Nanobody design against a DUF4280 domain-containing protein from Bacillales

The site on this Bacillales DUF4280 domain-containing protein posed a problem of gripping loops. Rich in glycine, proline and valine, it offered small hydrophobic surfaces and backbone groups, with only scattered charges. The changes in binding described here, like the structures behind them, were predicted by computation and not measured.

Target sequence: MMLALLQVLAMGLFSPEYSYVVRGATLKCSQGTDPGILNLPWCHGVYSLDKPVMNVADHVPGVNIGCFGFCKAAGGDVCVPQTFSKWTDGKHDVLIDNEHALLSRSQLVCNRSGIITIEKDGQD

Starting nanobody: QVQLVETGGGSVQAGDSLTLSCAASERILSNSVIGWYRQVPGKEREPVAALEIFYDTTNYADSVEGRFTISRDNAKNTMYLRMSSLKPEDTAVYYCAASQFTPGYTLTKYWGQGTQVTVSS

Predicted starting complex, target first:
Amino acid sequence: MMLALLQVLAMGLFSPEYSYVVRGATLKCSQGTDPGILNLPWCHGVYSLDKPVMNVADHVPGVNIGCFGFCKAAGGDVCVPQTFSKWTDGKHDVLIDNEHALLSRSQLVCNRSGIITIEKDGQD
Amino acid sequence: QVQLVETGGGSVQAGDSLTLSCAASERILSNSVIGWYRQVPGKEREPVAALEIFYDTTNYADSVEGRFTISRDNAKNTMYLRMSSLKPEDTAVYYCAASQFTPGYTLTKYWGQGTQVTVSS
């Protein structure tokens, strides 16, 4: 009884709470007025159902990370993403082009105080 | 160094259309965001439209959405703001600006000199 309950709880705790992220994912910035699109002009060579899989290094402003409209933290000025650090919380044991695979749980910090999250992983 | 020059301003009547141009002295980098801004005397300069170069993504302030269109012509190194259904409230000096990253992720913003738009009722 106790062991079976712990196994059920452990299985629930280890159930996937995240997914791999592909080109075309929808992003949200906590300071932005509009959603953004996650892009990958140069694919890494790994695909999920013909969609290129992203990694945590795919954070380059104006290339991977687009504009979120206007920025509340910048007094309503045009969003210019300042995403100079990698995504957090990638798949630690999966490397794509020598970087951890990007996961739907991953977050990206903008130096304008925005937190960028993945709203849709793009796989649908 | 990028230099921006706005043209196309003038006086028009309410309901008219007007297209502003912003010529760049050299190619705008693909990781840039182009903005059109306006300033009424005594108020802060405010953004009205943005164009993200790499993906041609456009965003508009609520006050102009549906009436203004930002676009560009890469061959001419020129950006445009087409303004339709103009209102007296659109009277302002209009500026274009380009925001781009240089080596070391330093953000640099270049401004034009501005062009006056006056909308009479």

Residues are numbered sequentially along each chain, not by an antibody scheme. In the starting model, the binder's CDR2 lay across target N39, P41, V63 and C67, while CDR3 covered target P61, V80, Q82 and F84. Binder Y37 hydrogen-bonded to target D77, and binder K109 formed a salt bridge with it. Each trial mutated the template, meaning the best design up to that point.

Trial 1. The N31M+F101I variant was predicted to be an equivalent binder. In CDR1, N31 had only grazed target P61 and G62, and methionine found no lasting contact. In CDR3, isoleucine kept the phenylalanine's contacts with target P61 and F84 but lost V80 and Q82. Binder L107 picked up target Q82, perhaps offsetting the smaller side chain. The template was unchanged.

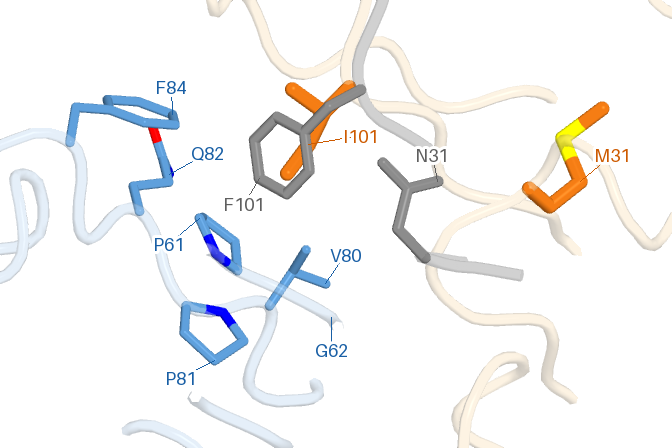
N31M+F101I near target P61, G62, V80, Q82 and F84, with old side chains gray, new ones orange and target residues blue. Only one of the repeated predictions is pictured each time, with dashes for its possible hydrogen bonds; some don't hold up in repeat predictions, and the text doesn't count them.

Trial 2. In silico, E52D lowered affinity for the target. The CDR2 glutamate had rested against target C67, and the shorter aspartate kept that contact while adding a hydrogen bond to the C67 backbone. Binder V33, F54 and Y55 also gained contacts. These gains did not explain the decline, and the mutation was dropped.

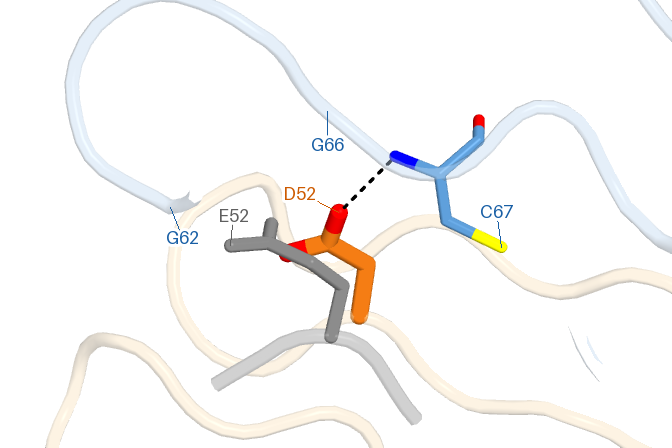
E52D beside target G62, G66 and C67.

Trial 3. Relative to the template, A50G+E52K made the predicted interaction weaker. These CDR2 positions had touched target V78 and C67, respectively, but the variant could not be placed reliably on the target. Removing a methyl group, loosening the backbone or reversing the charge could each have been responsible. Neither mutation was kept.

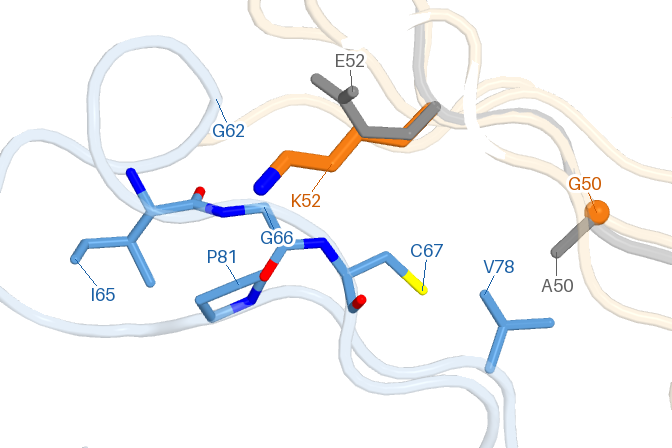
A50G+E52K laid onto the earlier design's pose, near target G66, C67 and V78.

Trial 4. With S99H+F101Y in place, the binder outperformed the template in the prediction. Both positions lay in CDR3. Histidine met target V80, as serine had. Tyrosine kept target P61, V80 and F84, exchanged Q82 for P81, and hydrogen-bonded to the P81 backbone, while binder F54 lost target G62. A ring with a polar tip plausibly suited a hydrophobic loop with an available backbone partner, although neither mutation was tested alone. The pair entered the template.

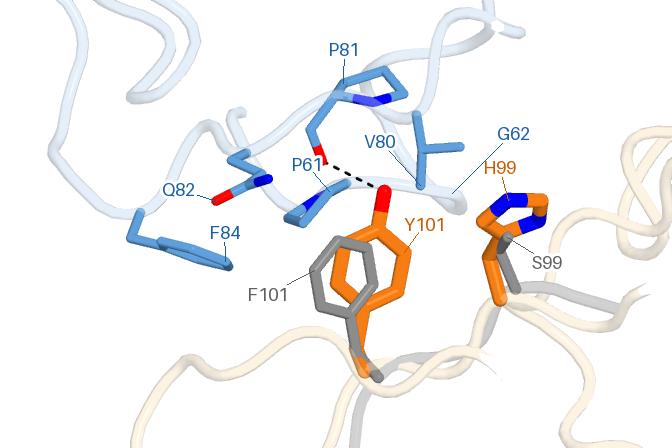
S99H+F101Y among target P61, V80, P81, Q82 and F84.

Trial 5. The computed verdict on F54Y was an equivalent binder. Either ring at this CDR2 position lay against target P41 and V63. The added hydroxyl found no hydrogen-bond partner, suggesting that the ring did the work. The template kept F54.

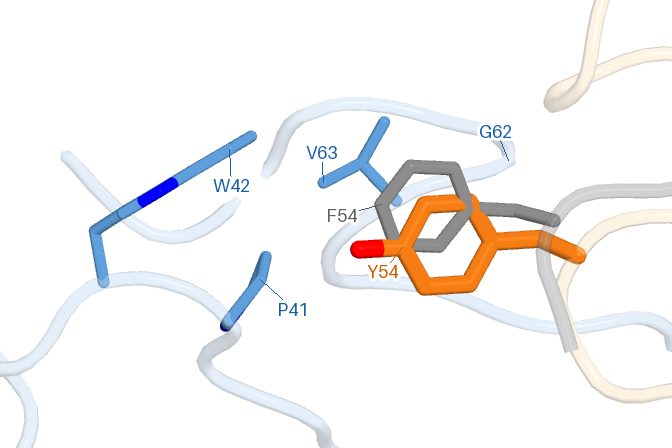
F54Y beside target P41, W42, G62 and V63.

Trial 6. V33Q+Y55D was expected to lower affinity sharply. In CDR1, V33 had touched target C67 and V80, while Y55 in CDR2 had lain against target N39 and hydrogen-bonded to the V63 backbone. The variant gave no trustworthy binding pose. Both mutations replaced largely nonpolar surface with polar groups, a plausible cost that could not be assigned to either one. Both were discarded.

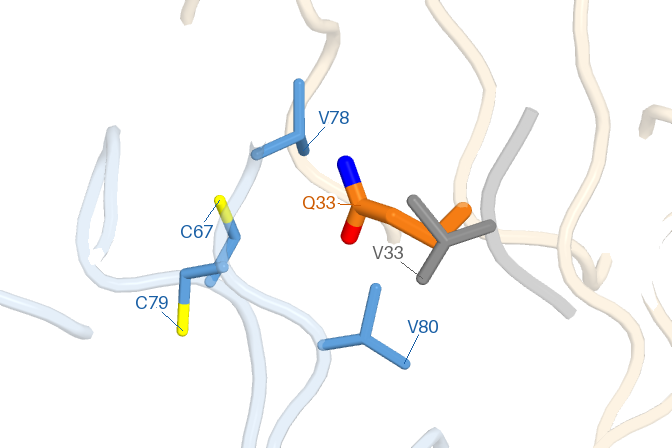
V33Q near target C67, V78, C79 and V80.

Trial 7. Y55H made the modelled interaction stronger than the template's. Histidine preserved the contact with target N39 and the hydrogen bond to the V63 backbone. It added packing against target I37 and V63 and a hydrogen bond to N39. The smaller ring apparently fitted this partly greasy, partly polar patch more closely, and H55 was carried forward.

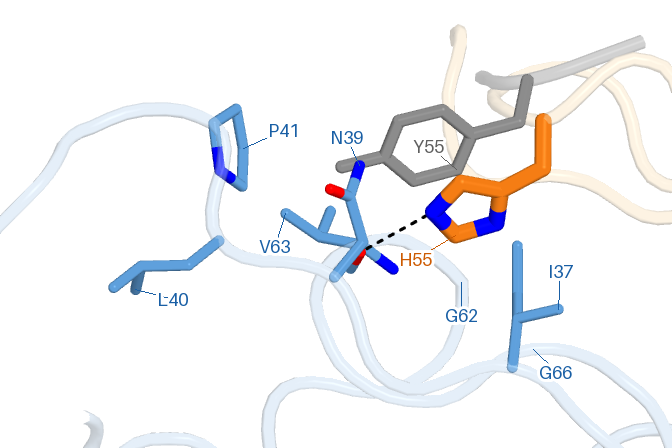
Y55H among target I37, N39, P41 and V63.

Trial 8. With A50L in place, the binder was predicted to match the template. Alanine had touched only target V78, whereas leucine also reached C67, G69 and F70. Binder H99 gained target V78, but binder N59 lost target F70. There was evidently room for a larger side chain, yet filling it brought no clear benefit, and A50 stayed.

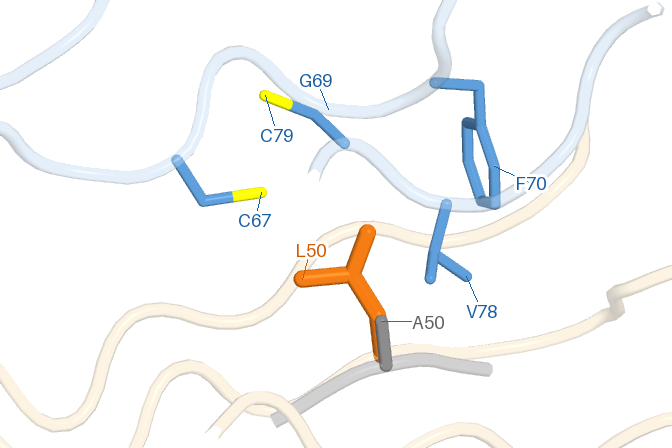
A50L among target C67, G69, F70 and V78.

Trial 9. The H55D variant was predicted to be a severely impaired binder. Aspartate held no persistent contact, giving up both of histidine's hydrogen bonds and its packing on target I37, N39 and V63. Binder F54 reached target N39 without rescuing the design. A short, charged side chain probably could not cover this patch and was costly to strip of water. The result suggested that D55 alone could have accounted for the loss in trial 6. H55 remained.

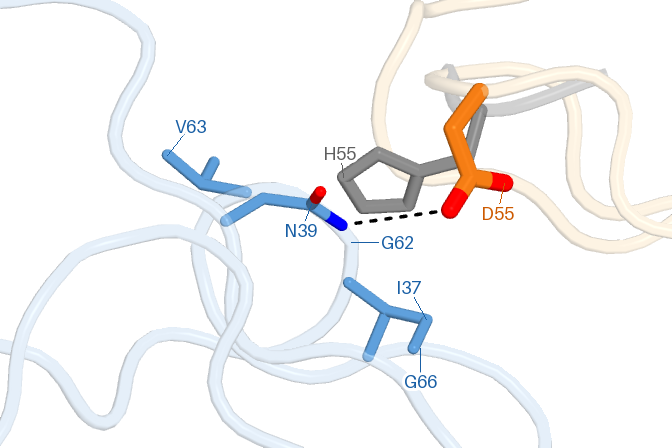
H55D near target I37, N39 and V63.

Trial 10. In silico, F54Y+H55F left affinity about the same. Position 54 stayed on target P41. Phenylalanine at 55 made neither of histidine's hydrogen bonds, but spread over target I37, N39 and the stretch from G62 to G66. Broader packing seemed able to stand in for the polar interactions. The template did not change.

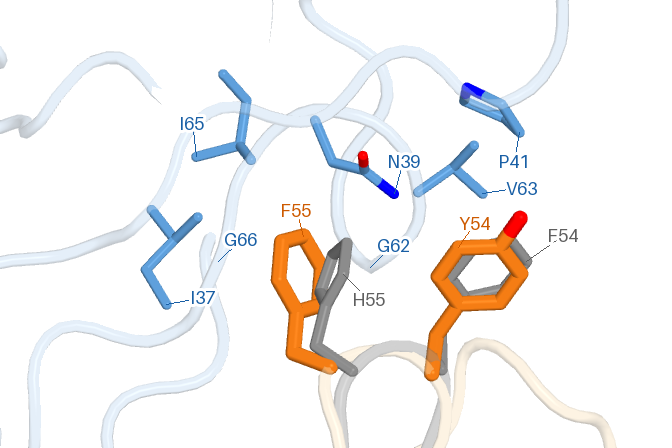
F54Y+H55F against target I37, N39, P41, G62, V63, I65 and G66.

Trial 11. Relative to the template, V33I+H55L made the predicted interaction neither stronger nor weaker. Isoleucine kept valine's contact with target V80. Leucine retained target I37 and N39 but lost V63 and both hydrogen bonds. Binder F54 gained target N39, while binder N59 and Y101 lost target F70 and F84, respectively. The contacts did not explain the even result, but it implied that position 55 could manage without a ring. Neither mutation was adopted.

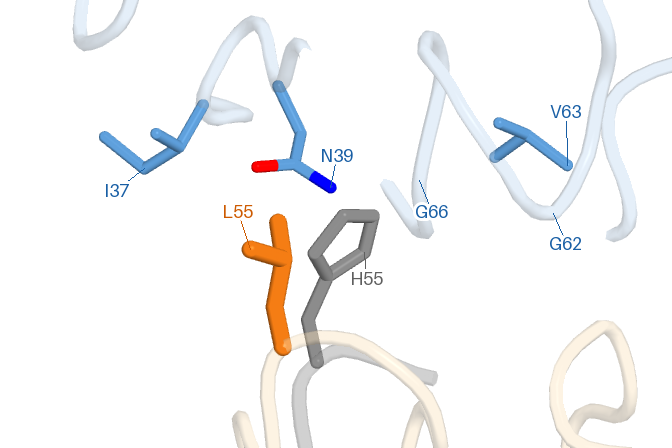
H55L near target I37, N39 and V63.

Trial 12. With V33N+Y105E in place, the binder fell far short of the template in the prediction. V33 had covered target V80, and Y105 in CDR3 had lain against target F84. No dependable pose emerged for the variant. An amide and a carboxylate were probably poor partners for these hydrophobic residues, though their separate effects were unknown. The pair was dropped.

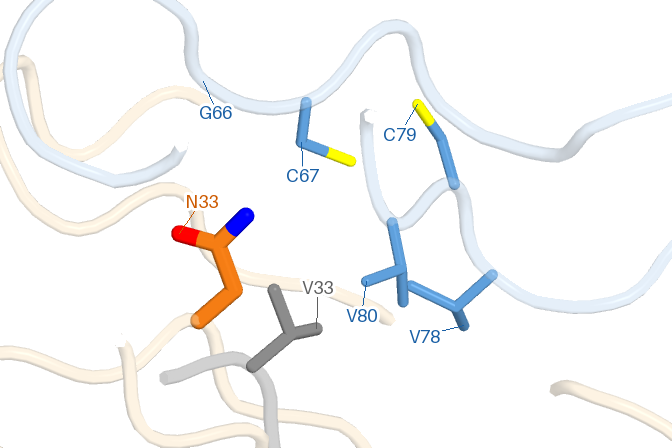
V33N near target C67, V78 and V80.

Trial 13. The computed verdict on E52D+T102G was an improved binder. Aspartate again kept target C67 and added a hydrogen bond to its backbone. Position 102 in CDR3 made no sustained contact as either residue. Binder N59 traded target F70 for D34, and binder H99 gained target V78. Binder V33 lost target V80, and binder H55 lost its hydrogen bond to target N39. Since E52D alone had scored worse in trial 2, the gain may have depended on glycine relaxing CDR3 or on the mutations adopted in between. Both mutations joined the template.

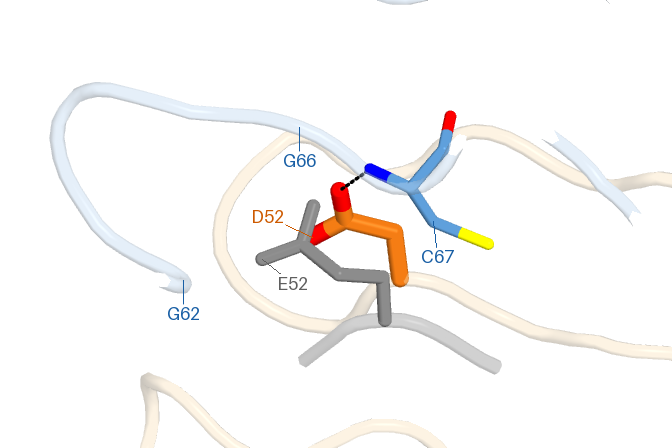
E52D beside target G62, G66 and C67.

Trial 14. D52Q was expected to reduce affinity. Glutamine touched target G66 and C67 but lacked the backbone hydrogen bond. Nearby, binder H55 lost both its packing and its hydrogen bond with target V63, although it regained the bond to target N39, which binder F54 now also touched. The loss of charge or the shift in CDR2 contacts may have mattered; length alone was an unlikely cause, given glutamate's earlier showing. D52 was retained.

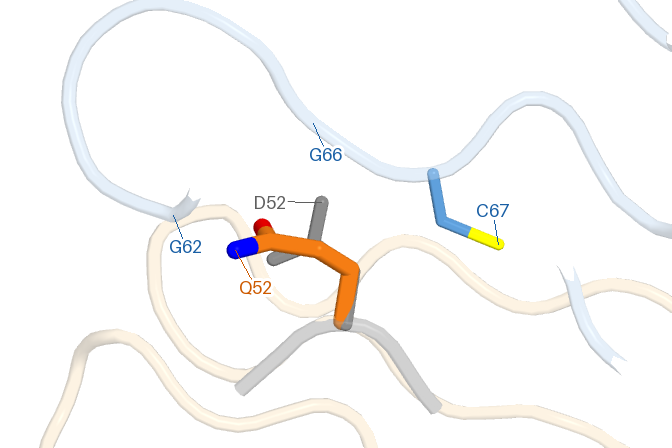
D52Q beside target G62, G66 and C67.

Trial 15. D52V+N59S made the modelled interaction far weaker than the template's. Valine touched target C67 but could not hydrogen-bond through its side chain. Also in CDR2, serine replaced asparagine's packing on target D34 and G69 with a hydrogen bond to D34 and a contact with F70. Despite new contacts from binder V33 and F54, F54 left target P41 and H55 again lost target V63. The pair seemed to unsettle CDR2 as a whole and was not kept.

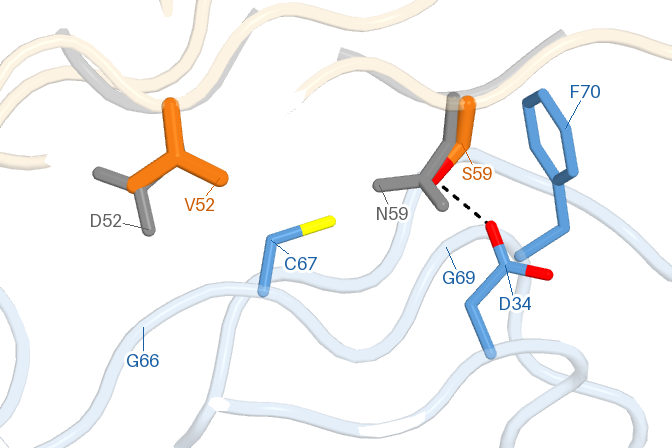
D52V+N59S near target D34, G66, C67, G69 and F70.

The best design came from trial 13 and carried E52D+Y55H+S99H+F101Y+T102G. It was predicted to bind far better than the starting nanobody, with a confidently modelled interface.

Final sequence: QVQLVETGGGSVQAGDSLTLSCAASERILSNSVIGWYRQVPGKEREPVAALDIFHDTTNYADSVEGRFTISRDNAKNTMYLRMSSLKPEDTAVYYCAAHQYGPGYTLTKYWGQGTQVTVSS

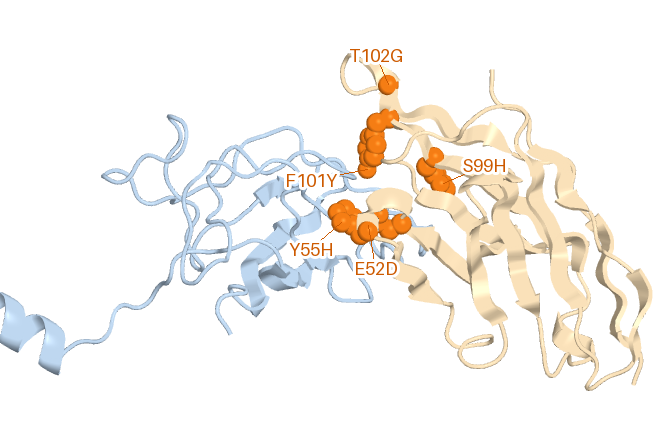
The final complex, with the target pale blue, the binder pale orange and side chains that differ from the start as orange spheres.

Overall, the predictions favored hydrophobic cover for the target's loops, with polar groups placed to reach their backbone. In CDR3, that meant H99 over target V78 and V80 together with Y101 at target P61, V80 and P81, supported by Y105 on target F84 and L107 on target V80. In CDR2, position 54 accepted either phenylalanine or tyrosine against target P41. Position 55 favored a sizeable, neutral side chain at target I37 and N39: histidine beat tyrosine, and phenylalanine and leucine held level with histidine in paired mutations. An acid was preferred at 52 beside target C67, with aspartate ahead only in the later template alongside G102. Binder Y37 and K109 held target D77 in both the starting and final models but were never varied.

The clearest thing to avoid was aspartate at binder position 55. Polar replacements for V33, glutamate at 105, and lysine or valine at 52 also accompanied predicted losses, though only in pairs. Extra contacts alone, as with leucine at 50, did not ensure better predicted binding.